# Pairing a minibinder with an exposed β-strand

An exposed β-strand offers backbone hydrogen bonds that water can already satisfy, so a binder has to replace that water while also accommodating the side chains nearby. Here the strand belonged to a Xaa-Pro dipeptidyl-peptidase C-terminal domain-containing protein from Paenibacillaceae, and it mixed charged, polar and hydrophobic residues. All structures and binding effects described here were predicted by computation, and none was measured in a laboratory.

Target sequence: MKKAKAKVMRKTRTIRLSRARIQQDLGNGFLRSVFPSRTIEPGEFLTINLTPAPGRVVVNAGWTISGLNEAYATDSFPSSTTNWVLILHNPTATQRTVIPFLISKTN

Starting minibinder, 74 residues: GYVNILDLFGSKGKVYIDVEKKQLIIESGNSKMSFDLKTKQAILTKKANINIKKLDENLDELEKQFKEILKKIQ

Here is the predicted structure of the unmutated complex.
């Protein structure tokens, strides 16, 4: 008799952000781009692809959580010279809001 | 209404409105912020000393108040 294997379902979603709400010149060809906030639902893994402004390459990225609430990155890495990937998890029972940002440099 | 955007610069600034470009411009010393209603982007130049998180939290309200001001001028 074979037992049916339970499938572990993860609540996942993938988005792309390419239009920043705030652009700040940092000098020497560096730019800080702050993207629109996004919600992360309870238990969700949210993958965010961050695209720099044209003619730029990615240098680093980060995020802030509104109100000092729990959510964290399981991954933060450049997938190419023009894309940064954040994978954020909300382990709580309450919706969380995240504000991602990207540091880029003229190419 | 009163827009509390000037506090984001940490000092008094000058506010300008370009009606044709639909831009709100705030200058304080060597720092400048422009908000473009068409793109809904805030552009910070000269390494402006401003709380970015607080600016982001207030952008929707800034947009609303700027739209109302433009409506009254036009």

The binder's fourth strand paired with the target's backbone at R21, Q23 and D25, while its second helix lay against target R21, I22, V34 and I99. Each mutant of the binder was compared with the reference, meaning the best design up to that point.

## The helix face and its surroundings

The double mutant I43T/D60E scored far below the starting design. Binder I43 had rested against target Q23, and D60, on the helix, had formed a salt bridge with target R21. The mutant could not be placed reliably on the target, and neither substitution could be blamed alone.

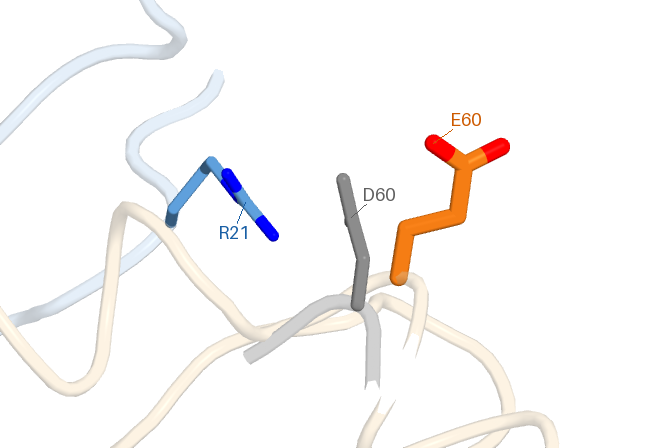
D60E is overlaid on the earlier pose near target R21, with the old side chain gray, the new one orange and target residues blue. Dashes in these pictures mark polar contacts in a single prediction; the text follows the consensus of the predictions, so the two can differ.

V19K was predicted to be beneficial and became the reference. Neither valine nor lysine at this binder loop position made a lasting contact with the target, so the contacts did not explain the gain.

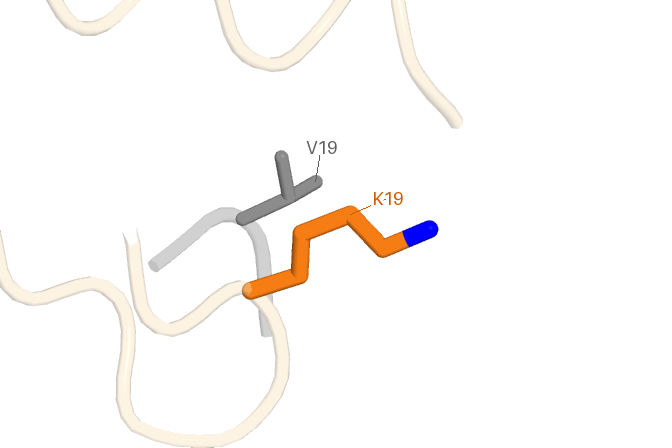
V19K is shown with no target residue near enough to draw.

With I52K, the modelled interface deteriorated sharply. This helix isoleucine had packed against target V34, and the mutant had no dependable binding pose. A charged side chain was probably costly to bury against a hydrophobic one.

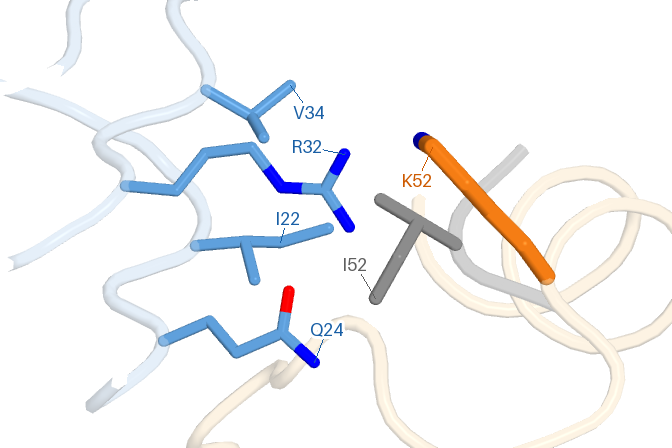
I52K is overlaid on the earlier pose beside target I22, Q24, R32 and V34.

The predicted effect of D60R was negative. The aspartate's salt bridge to target R21 was no longer possible, and the binder's placement became uncertain, plausibly because two positive charges now faced each other.

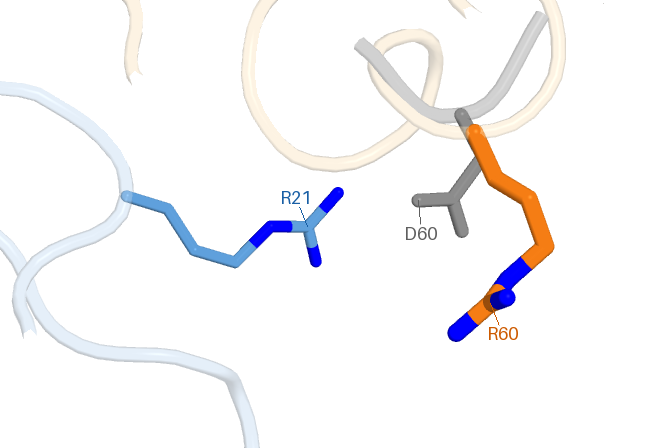
D60R is shown with target R21.

## The junction of strand, loop and helix

T45N scored far above the reference and was carried forward with V19K. In the loop after the binder's pairing strand, threonine had only grazed target D25, whereas asparagine made a backbone hydrogen bond to target Q24. Binder I52 also gained packing against target I22 and R32, and binder K53 a hydrogen bond to the backbone of target I65. Asparagine adopts backbone angles that are difficult for threonine, which may have let the loop and helix settle together.

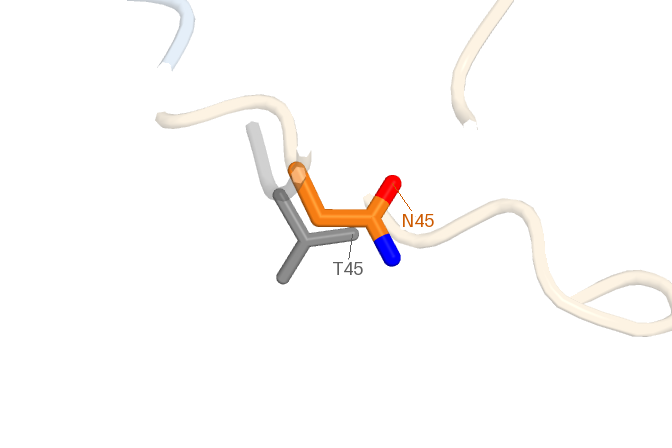
T45N appears without target residues, none being close enough to draw.

L55I was expected to be a weaker binder. Both side chains packed from the helix onto target I22, so the contacts gave no clear reason. Isoleucine branches closer to the backbone and may have suited the helix less well.

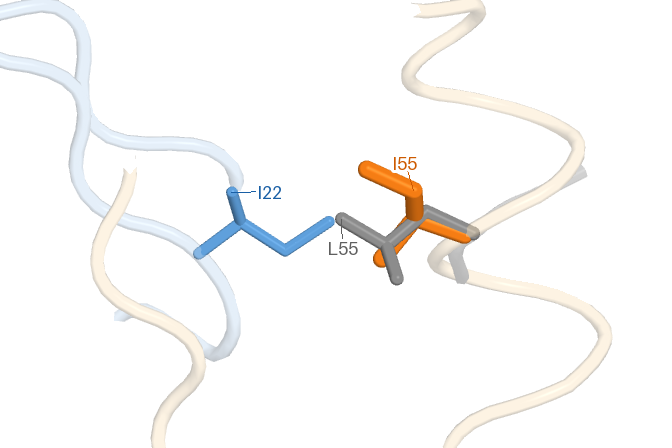
L55I is shown against target I22.

A42L was predicted to be strongly deleterious. This strand residue kept its backbone pairing with target R21 and Q23 and added packing on target I22, while binder E63 gained a salt bridge to target R21. However, binder I43 left target Q23, and binder N45 and A48 lost their hydrogen bonds to target Q24. The larger side chain seemed to make its new contact at the expense of the neighbouring strand and loop.

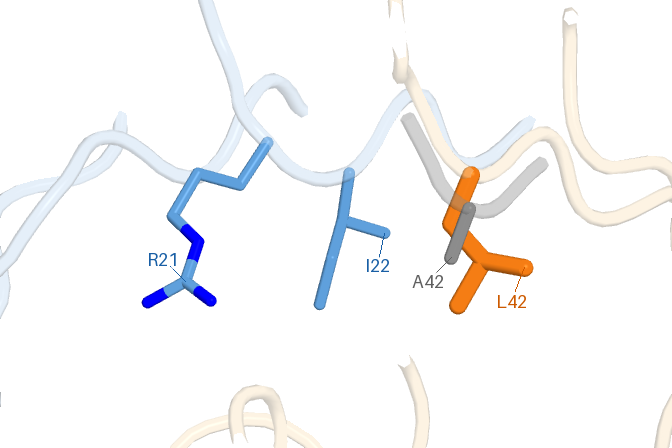
A42L is shown with target R21 and I22.

The modelled interface improved with I50V/D56H, which became the new reference. Binder loop position 50 had no steady contact before or after. On the helix, D56 had made a salt bridge and a backbone hydrogen bond with target R21 and touched target I99. H56 gave up R21 but packed against target I22, V34, P36, S37 and I99, and hydrogen-bonded to the backbone of target F35. Binder K53 lost its bond to target I65. A flat ring able both to pack and to hydrogen-bond was a plausible source of the gain, although neither substitution was tested alone.

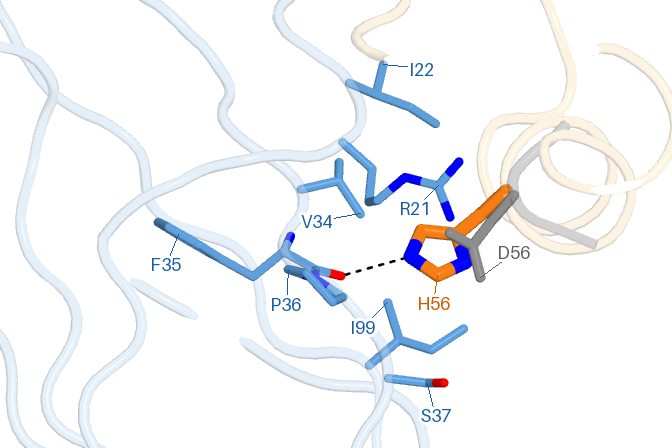
D56H is shown among target R21, I22, V34, F35, P36, S37 and I99.

## Around target I22 and the flanking loops

L44N scored far below this reference. The binder's leucine had packed on target I22 and Q24 while its backbone paired with target Q23 and D25, and no reliable pose emerged without it. Asparagine offers the same backbone groups, so the loss of hydrophobic cover was the likelier cause.

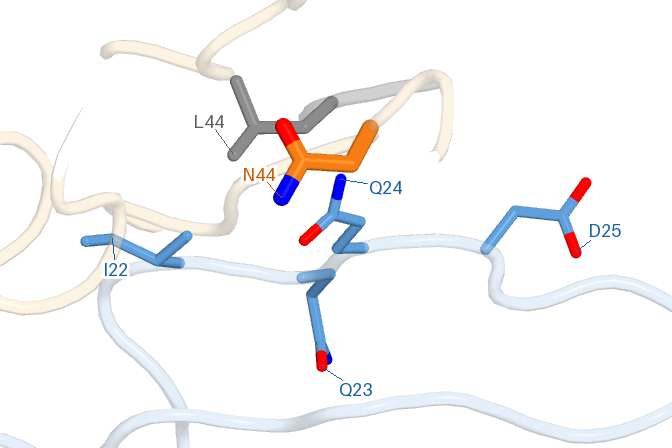
L44N is overlaid on the earlier pose along target I22, Q23, Q24 and D25.

A48H had a large negative predicted effect. This loop position lost its backbone hydrogen bond to target Q24, the binder shifted, and its L44 came away from target I22. The loop may have had no room for a ring in its original arrangement.

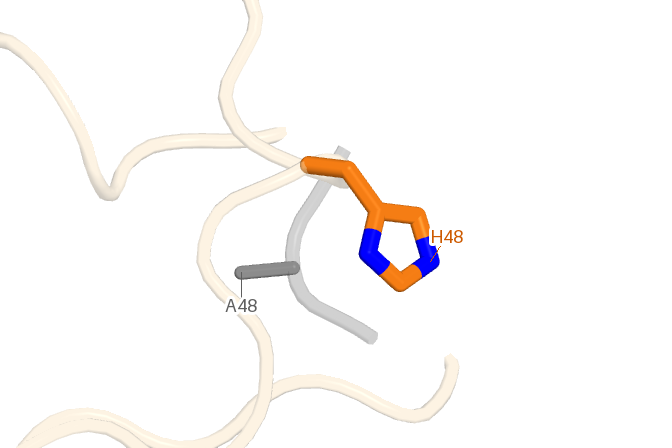
A48H is shown with the old binder overlaid on the new pose and no target residue within drawing range.

L59N/D60T was expected to be a much weaker binder. On the helix, L59 had packed against target R21 and I22, and D60 had paired with the charge of that arginine. The mutant could not be positioned with confidence. Hydrophobic bulk and negative charge disappeared together, so their contributions could not be separated.

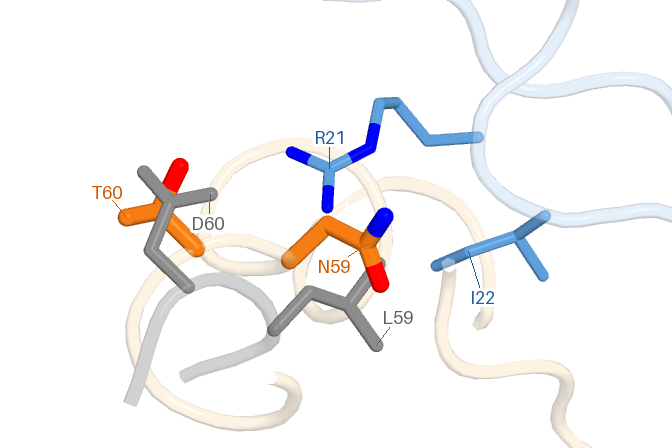
L59N/D60T is overlaid on the earlier pose beside target R21 and I22.

T39F made the modelled interface deteriorate severely. In the loop before the pairing strand, binder T39 had made a backbone hydrogen bond to target R19, whereas the mutant lacked a convincing pose. The bulky ring may have disturbed the turn that presented this bond.

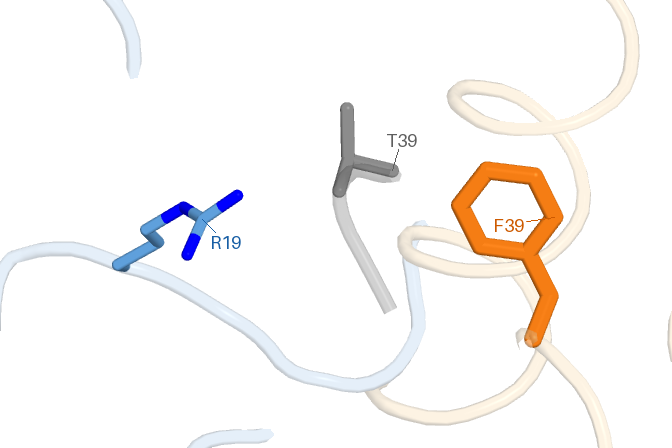
T39F is overlaid on the earlier pose near target R19.

For K46V, the prediction was strongly deleterious. The loop lysine had lain against target L26, while valine only brushed target Q24. Binder Q41 and H56 gained packing on target R21, but the hydrogen bonds from binder T39 to target R19 and from binder N45 and A48 to target Q24 were lost. Lysine's long hydrocarbon stem probably provided a reach that valine lacked.

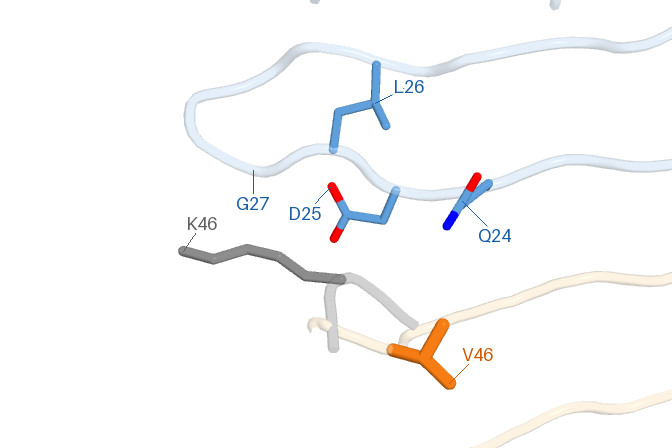
K46V is shown with target Q24, D25, L26 and G27.

## Side chains along the paired strands

I43V was predicted to be neutral, and the reference was retained. The shorter side chain on the binder strand scarcely reached target Q23, suggesting that isoleucine's packing there contributed little.

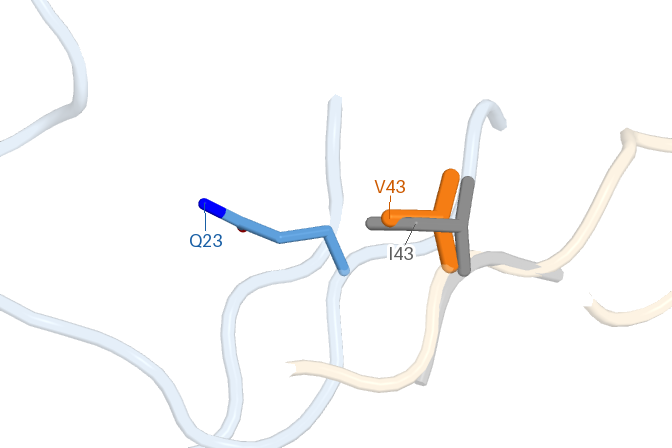
I43V is shown beside target Q23.

L55Y scored far below the reference. Tyrosine still contacted target I22, but binder I52 lost its packing on target R32. The larger ring may have nudged the helix out of register.

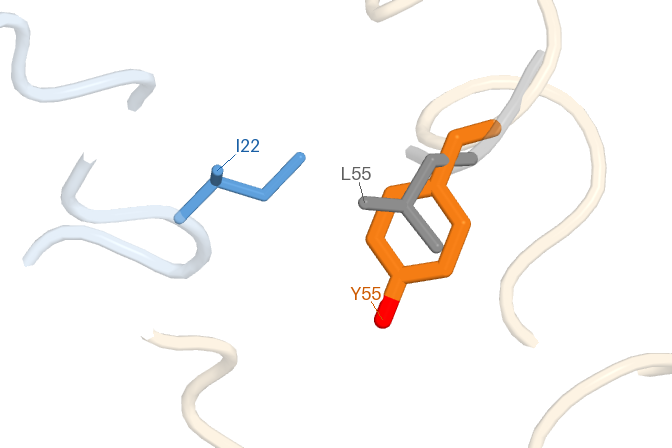
L55Y is shown against target I22.

The predicted effect of I43V/L59T was strongly negative. Binder I43 had touched target Q23 and binder L59 had covered target R21 and I22, but the mutant had no trustworthy placement. Because I43V alone had been neutral, the small polar threonine at 59 was the probable cause.

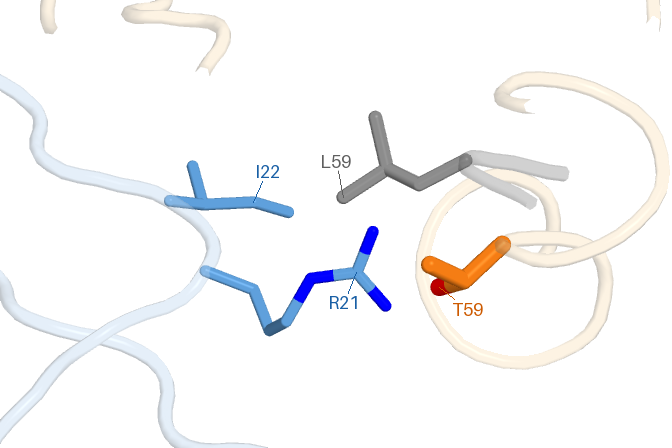
L59T is overlaid on the earlier pose near target R21 and I22.

Q41M scored about level with the reference and was not kept. This strand position exchanged a hydrogen bond to the backbone of target A20 for packing on target A20, R21 and Q23, while binder I43 lost its contact with target Q23. The gains and losses apparently cancelled.

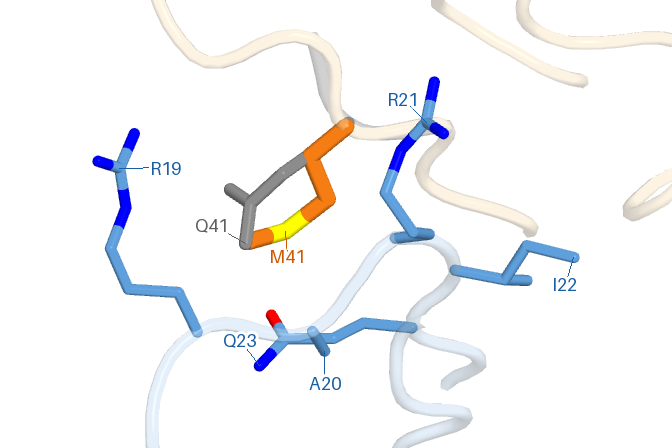
Q41M is shown along target R19, A20, R21, I22 and Q23.

K38L left the predicted binding essentially unchanged and was also set aside. The loop lysine had only skimmed target R19, and leucine made no persistent contact, consistent with a peripheral position.

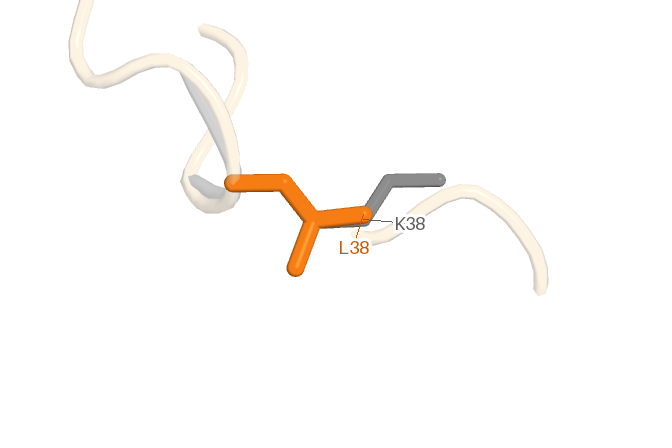
K38L is shown with no target residue close enough to include.

Q41K/L59E was expected to bind far more weakly. Binder Q41 had bonded to the backbone of target A20 and binder L59 had packed on target R21 and I22, and the mutant's pose was unresolved. A carboxylate beside target I22 would be costly to bury, in keeping with the other polar replacements of L59, but Q41K may have contributed too.

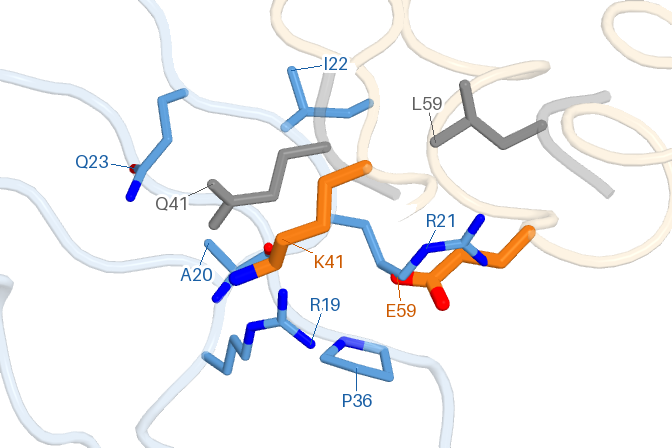
Q41K/L59E is overlaid on the earlier pose with target R19, A20, R21, I22, Q23 and P36.

## The whole interface

The best design carried V19K/T45N/I50V/D56H. It scored far above the starting design, and its interface was predicted with confidence.

Final sequence: GYVNILDLFGSKGKVYIDKEKKQLIIESGNSKMSFDLKTKQAILNKKANVNIKKLHENLDELEKQFKEILKKIQ

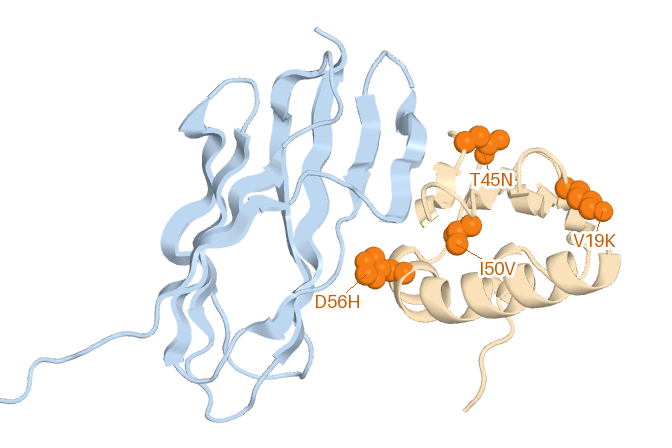
The final complex is shown with the target pale blue, the binder pale orange and side chains that differ from the start as orange spheres.

The predictions favored a binder strand paired with target R21, Q23 and D25, with a small alanine at binder position 42 and a hydrophobic leucine at 44. In the binder's loops they favored T39, N45 and a small A48 for backbone hydrogen bonds to target R19 and Q24, and the long K46 against target L26. Lysine at binder position 19 helped for reasons the contacts did not reveal, while positions 38, 41 and 43 tolerated leucine, methionine and valine respectively.

On the binder helix, the predictions favored aliphatic I52, L55 and L59 over the patch around target I22 and V34, and an acidic D60 opposite target R21. Histidine at 56, introduced together with V50, spread across that patch to target P36 and I99. They disfavored polar or charged replacements for the binder's hydrophobic anchors, a positive charge at 60, a short branched side chain at 46, isoleucine or tyrosine at 55, and added bulk at 39, 42 or 48.